# Side-chain choices in a minibinder for a C-type lectin domain-containing protein

The target is a C-type lectin domain-containing protein from Pseudocrenilabrinae.

Target sequence: LTFHFSFCLIVCVTAPSCPAGWTWFGGRCFILNSSLKTWTDAESSCQTLGGNLASFHSTAEYTFIRELTRTAAGSYTRAWVGGNDRETETVWKWSDGSQFDFTNWGNGEPDNYGEGEDCMEINREGDYVNDQRCNSQRGFVCVRGP

Starting minibinder sequence: NIMTPEEEEREIEAMIEPLAEYGPPEKLRRLFLSEDDEAIEAGIAGMPPQAQEDVRQLARAMRENKEYNAAELARRRAQQ

The two are predicted to dock like this:
């Protein structure tokens, strides 16, 4: 009714928010899905939910995603994220189309062992990202805008 | 979902480890939770460029999460 109350209500009710079950961090919404899927099926699942497999662009965002897996799954479970070189071997990109401007590759990664197409997973060896065959099955982290 | 105080604390603690060589935990925590960009810049000036950016981005994320939490709680109250 009062200007202050009406303004706060309008701004707060229309402010960006995450869908139920998703967690806000730094302007984006994240969720862990524990269903085991290949990288491609995981990406399709995220797209069905209005997002993509998660990208990260800072140590803080990467750390949040790791902690999200621990909070949601009870442990640092291995999970797909959106990094891949599927379109052009050795040229890494995020499936959400954002700039590939941050990496925390594990020692000796990406190793590009054997053949062309690799996908990015987290939590394989502690606090590092690793490349993995895209047809392996993992839980996965999706990201979307509010 | 709102990051709970416990989840926020875990994020802060997880960020302290990779930055541990640039200051004691109490200094890093103060920087991460600071809303004063000038104080942040002064506190990180001696760190390598990537470490400086890590601190800036976490501090920004903490401020944005605080704003998000306030808006989300207000929204939930308005919908009751």
């Amino acid at each position: 009714l009062t200007f202050h109350f009406s303004f706060c209500l309008i701004v707060c009710v229309t402010a960006p928010s995450c869908p139920a079950g998703w967690t806000w961090f730094g302007g984006r919404c994240f969720i862990l899905n524990s269903s085991l899927k290949t990288w491609t099926d995981a990406e399709s699942s995220c797209q069905t939910l209005g997002g993509n497999l998660a990208s990260f662009h800072s140590t803080a965002e990467y750390t949040f995603i790791r902690e999200l897996t621990r909070t949601a799954a009870g442990s640092y479970t291995r999970a797909w994220v959106g990094g891949n070189d599927r379109e052009t071997e050795t040229v890494w990109k995020w499936s959400d189309g954002s700039q590939f401007d941050f990496t925390n590759w594990g020692n000796g990664e990406p190793d590009n062992y054997g053949e062309g197409e690799d996908c990015m997973e987290i939590n394989r060896e502690g606090d590092y990202v690793n490349d993995q065959r895209c047809n392996s099955q993992r839980g996965f982290v999706c990201v979307r805008g509010p | 979902n709102i990051m709970t105080p416990e989840e926020e604390e875990r994020e802060i603690e997880a960020m302290i480890e990779p930055l541990a060589e640039y200051g004691p935990p109490e200094k890093l925590r103060r920087l991460f939770l600071s809303e004063d960009d000038e104080a942040i810049e002064a506190g990180i000036a001696g760190m390598p460029p990537q470490a400086q950016e890590d601190v800036r981005q976490l501090a920004r994320a903490m401020r944005e999460n605080k704003e998000y939490n306030a808006a989300e709680l207000a929204r939930r109250r308005a919908q009751q």

All structures and outcomes here are computed predictions, so measured binding could differ.

## R75V

Binder R75, in helix 4, rests against target C12. Would the R75V mutant be predicted to bind more weakly than the starting design, or more strongly?

More weakly. It has no reliable placement on the target, so its contacts cannot be read. Valine may be too short to reach the surface that arginine covers. The starting design remains the running best.

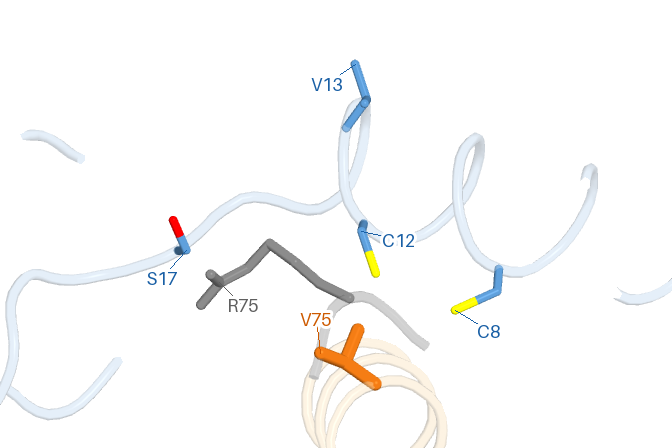
R75V near target C12 and V13, with the old side chain gray, the new one orange and target residues blue. In every panel, a dashed line is a polar contact in that particular model; the text counts only contacts that most of the models share.

## N1Q

The binder's first residue, N1, lies in a loop and forms a backbone-to-backbone hydrogen bond with target W22. Does N1Q represent an improvement in predicted binding?

No, a regression, and the binding arrangement becomes uncertain. Glutamine offers the same backbone atoms as asparagine, so that hydrogen bond does not explain the result.

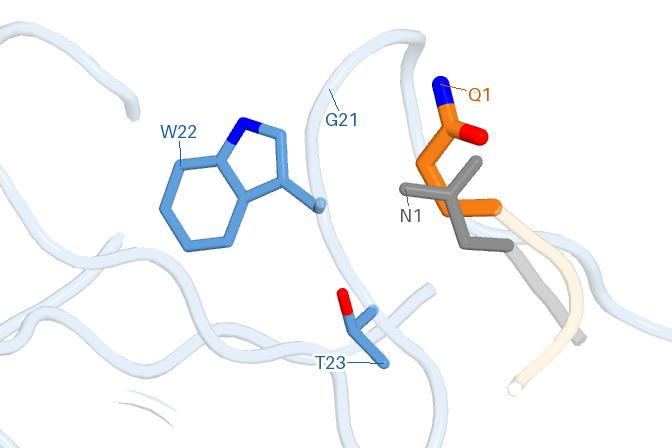
N1Q beside target G21, W22 and T23.

## N65I

In binder helix 4, N65 only grazes target W24, F25 and G26. Does N65I reduce the modelled affinity?

Yes, it does, and no dependable pose emerges. Nearby aromatic rings do not guarantee room for a hydrophobic group: isoleucine branches close to the backbone and may fit poorly where a polar amide sits.

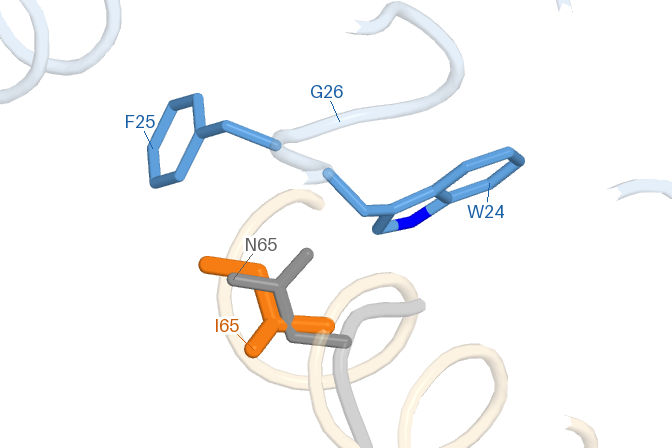
N65I overlaid on the earlier design's pose, with target W24, F25 and G26.

## E64F

The neighboring binder residue, E64, lightly brushes target W24, G26 and G27. Does E64F improve predicted binding, or is it a liability?

It is a liability, leaving the binder's position in doubt. A bulky, nonpolar ring may be ill suited to a spot at the edge of the interface.

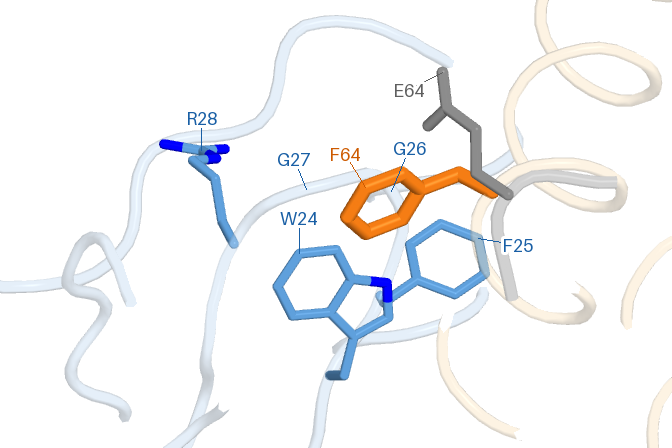
E64F overlaid on the earlier design's pose, near target W24, G26 and G27.

## Y68F

Binder Y68, in helix 4, lies against target S17 and W24 and hydrogen-bonds to the backbone of target C18. What does Y68F do to the computed affinity?

It reduces it, and the complex is no longer predicted with confidence. Phenylalanine is tyrosine without the hydroxyl, which suggests that this group and its bond to C18 matter.

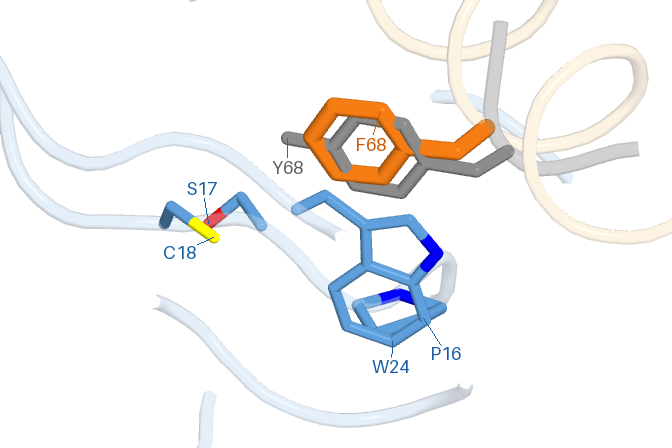
Y68F among target P16, S17, C18 and W24.

## Q50F

Q50, also in binder helix 4, makes only glancing contact with target F102. Is the Q50F mutant expected to keep, gain or lose binding?

It is likely to lose binding. Aromatic rings can stack, but there is no trustworthy pose to show such a pairing, and the faint original contact offers little explanation.

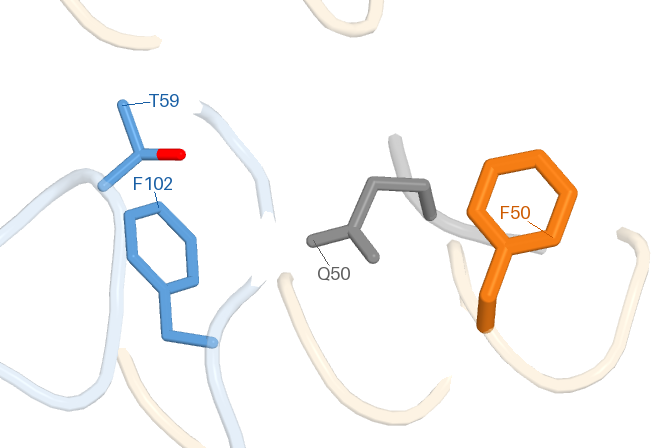
Q50F with target T59 and F102.

## Q57L

Binder Q57, in helix 4, presses against target S58 and hydrogen-bonds to it. Would Q57L make predicted binding weaker than in the running best, or stronger?

Weaker, with no settled position on the target. Leucine puts a purely hydrocarbon side chain next to a serine, in a spot that probably prefers a polar partner.

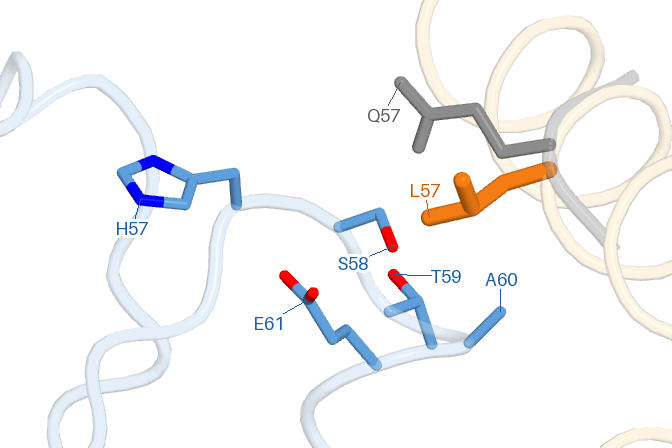
Q57L overlaid on the earlier design's pose, near target H57, S58 and T59.

## N65L

Back at binder N65, the amide just skims target W24, F25 and G26. Is N65L an improvement in modelled binding?

No, it is a step backward, again without a credible pose. Leucine branches farther out than isoleucine, yet both fare worse, so the loss of polarity seems a likelier cause than the branch point.

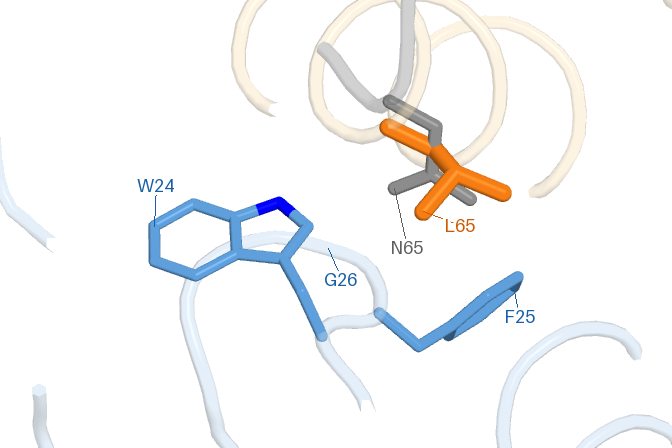
N65L overlaid on the earlier design's pose, beside target W24, F25 and G26.

## M62Y

M62, in binder helix 4, scarcely reaches target F25. Does M62Y lower the predicted affinity?

Yes, it lowers it, and the mutant's contacts are unresolved. A rigid tyrosine ring might not fit where flexible methionine does, though the contacts alone cannot establish that.

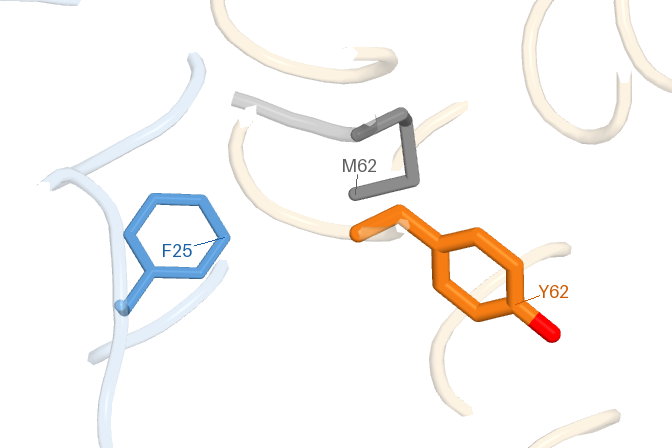
M62Y next to target F25.

## A71Y

The small binder residue A71, in helix 4, has marginal contact with target A15. Is A71Y expected to help binding or to hurt it?

It is expected to hurt, and the binder cannot be placed reliably. Tyrosine is far larger than alanine, so crowding is a plausible cause.

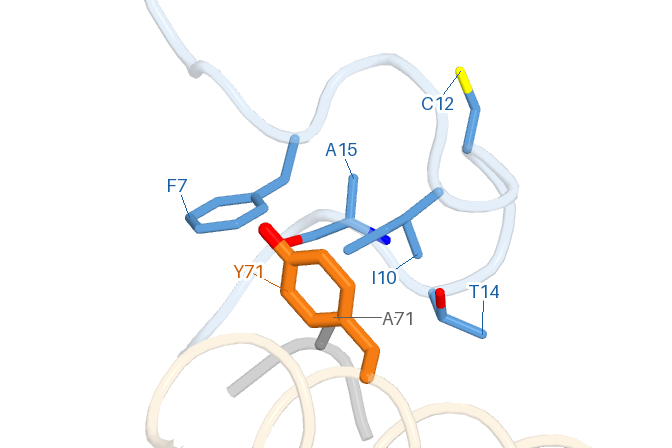
A71Y near target C12, T14 and A15.

## E72Q

Binder E72, next along the helix, sits at the fringe of target S17. What does E72Q, which removes the charge but keeps roughly the shape, do to predicted affinity?

It reduces it, and no convincing complex results. So slight a contact with S17 does not account for the loss.

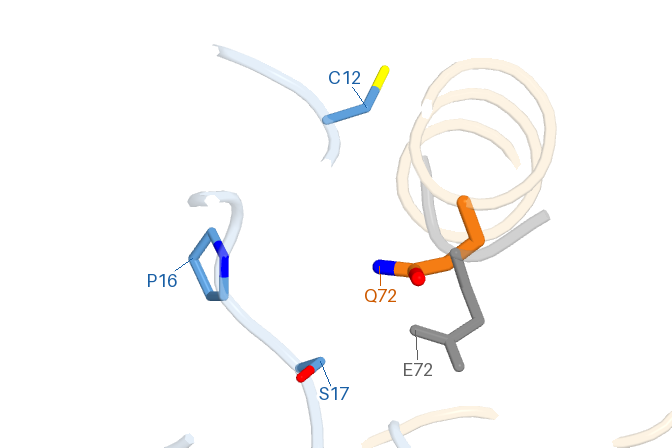
E72Q overlaid on the earlier design's pose, with target C12, P16 and S17.

## R75S

The long side chain of binder R75 reaches target C12. Should the R75S mutant be expected to keep, gain or lose binding?

To lose it, with its placement unclear. Polar serine and nonpolar valine both fall behind arginine, which points to its length or charge as the useful feature. The running best is still the starting design.

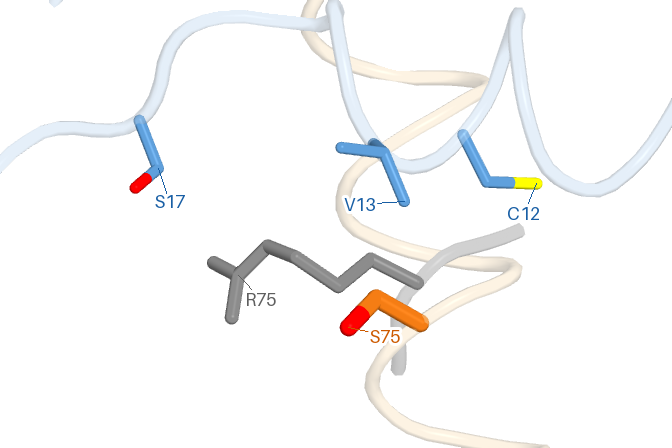
R75S near target C12, V13 and S17.

## E11L

In binder helix 1, E11 nestles against target F25, T63 and F64 and hydrogen-bonds to the backbone of F64. Would the E11L mutant be predicted to bind more weakly or more strongly?

Far more strongly. L11 touches the same target residues without the hydrogen bond, while binder A14 loses contact with target E67. Burying a charge beside phenylalanine rings means stripping away its water, a cost the hydrogen bond probably fails to repay. Leucine covers the patch without that penalty. E11L is carried forward in the new running best.

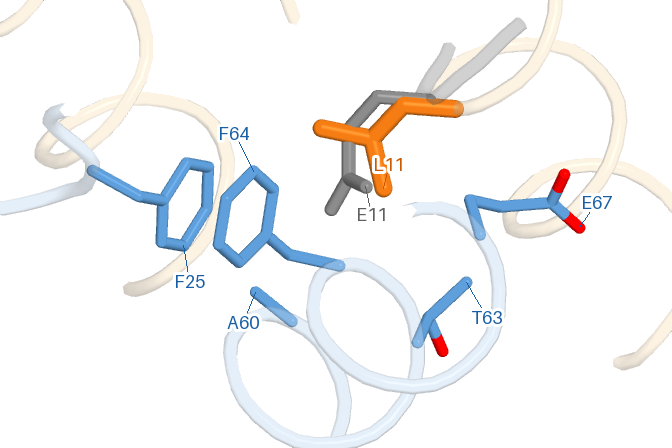
E11L against target F25, T63 and F64.

## Q57D

Binder Q57 still touches target S58 and shares a hydrogen bond with it. Does adding Q57D improve predicted binding?

Yes, it does. D57 stays against S58, although the hydrogen bond disappears. Taken with Q57L, tested before E11L, this suggests that polarity matters more than that particular bond. Whether aspartate's shorter length or its charge helps is unclear. The running best becomes E11L/Q57D.

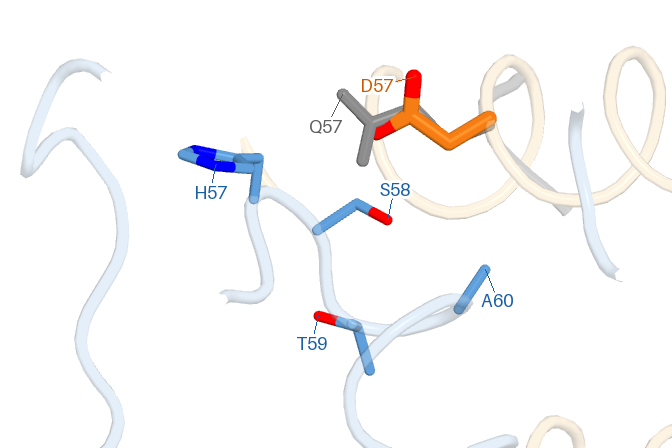
Q57D beside target H57, S58, T59 and A60.

## D54N

D54, in binder helix 4, leans on target T59 and hydrogen-bonds to it. Does D54N reduce the computed affinity?

No, it leaves it about as it is. N54 preserves both the contact and the bond, so a short hydrogen-bonding side chain appears sufficient, charged or not. The running best keeps D54.

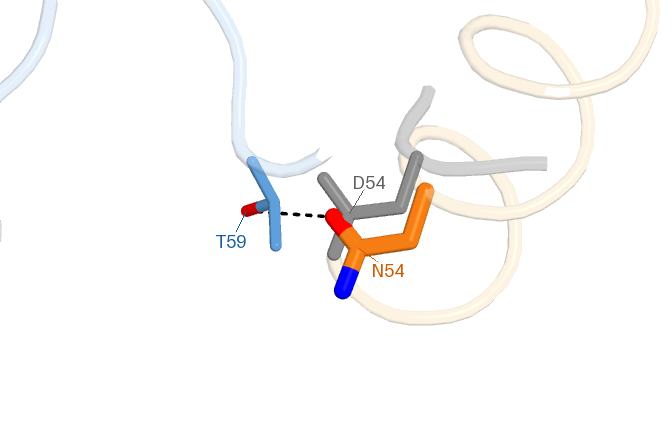
D54N next to target T59.

## Y68V

The ring of binder Y68 spans target S17 and W24, and the residue bonds to the backbone of target C18. Does Y68V improve modelled binding, or is it a liability?

It is a severe liability. V68 retains only the W24 contact. Binder N65 also loses its hydrogen bonds to target W24 and the G26 backbone, along with its contact with F25, although binder A14 regains target E67. Together with Y68F, this implies that tyrosine's reach and hydroxyl help seat this stretch of helix. Y68 stays.

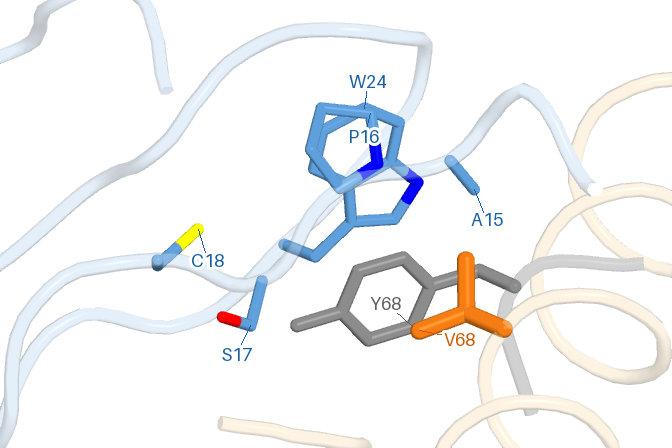
Y68V among target S17, C18 and W24.

## N65Q

Binder N65 is more engaged in the running best than at the start, touching target F25 and hydrogen-bonding to target W24 and the G26 backbone. What does N65Q do to predicted affinity?

It raises it. Q65 instead lies against W24 and bonds to its backbone, and binder N1 picks up contact with target G21. The extra methylene probably lets the amide reach the target's strand while adding packing. Neither isoleucine nor leucine can offer such a side-chain bond. The running best is now E11L/Q57D/N65Q.

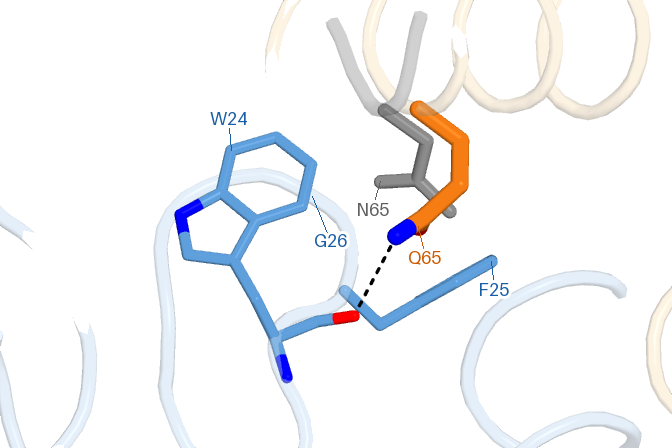
N65Q with target W24, F25 and G26.

## E64D

In this running best, binder E64 rests on target W24. Is the E64D mutant expected to keep, gain or lose binding?

It is likely to keep it. D64 holds the contact and adds a hydrogen bond to W24, perhaps merely trading away a similar bond to water. Either acid seems acceptable here, and the replacement is not carried forward.

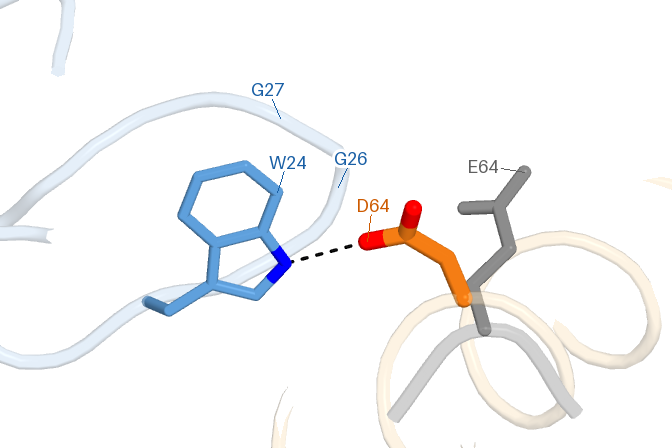
E64D near target W24, G26 and G27.

## E72W

Binder E72 still hardly meets target S17. Does E72W represent an improvement in predicted binding?

No, it is neither better nor worse. W72 finds no consistent partner on the target. Elsewhere, binder N1 gains a backbone-to-backbone hydrogen bond with target W24 and loses touch with target G21. Position 72 seems peripheral, so the earlier setback with E72Q may reflect a fragile starting interface more than a need for charge. E72 is retained.

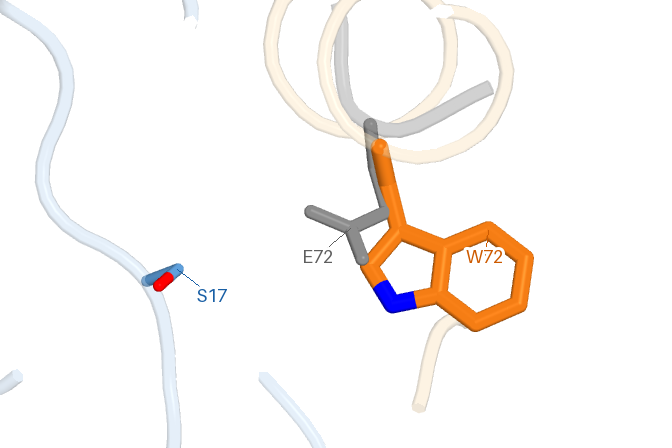
E72W with target S17.

## E11L/Q57D/N65Q

The best design overall carries E11L/Q57D/N65Q and is predicted to bind far better than the start, with a confidently modelled interface.

Its sequence: NIMTPEEEERLIEAMIEPLAEYGPPEKLRRLFLSEDDEAIEAGIAGMPPQAQEDVRDLARAMREQKEYNAAELARRRAQQ

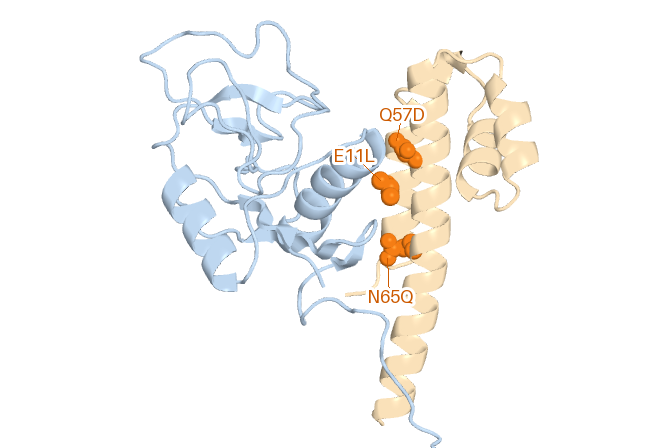
The whole complex, with the target pale blue, the binder pale orange and the side chains of E11L/Q57D/N65Q as orange spheres.

## What this target wants from a binder

The predictions favor a hydrophobic center over target F25, A60, T63 and F64. Leucine at binder position 11 gives the largest gain there. Binder M3, M15, L58 and A61 cover the same surface, though none is tested by replacement. The same caveat applies to the nearby salt bridge between binder R10 and target E67.

Around that center, the predictions favor polar side chains of suitable length on binder helix 4: aspartate at 57 against target S58, aspartate or asparagine at 54 for target T59, and glutamine at 65 with either acid at 64 beside target W24. Tyrosine is preferred at 68, where it reaches target S17, W24 and the C18 backbone. Arginine is preferred at 75, and in the best design it bonds to the backbone of target A15. At the binder's tip, asparagine fares better than glutamine beside target W22.

The predictions argue against glutamate at binder position 11, nonpolar replacements at 57, 64 or 65, and trimming Y68 or R75. Aromatic rings at the lightly touching positions 50, 62, 71 and 72 bring no gain. Setbacks seen only in the starting design are less instructive, since none yields a pose reliable enough to show the cause.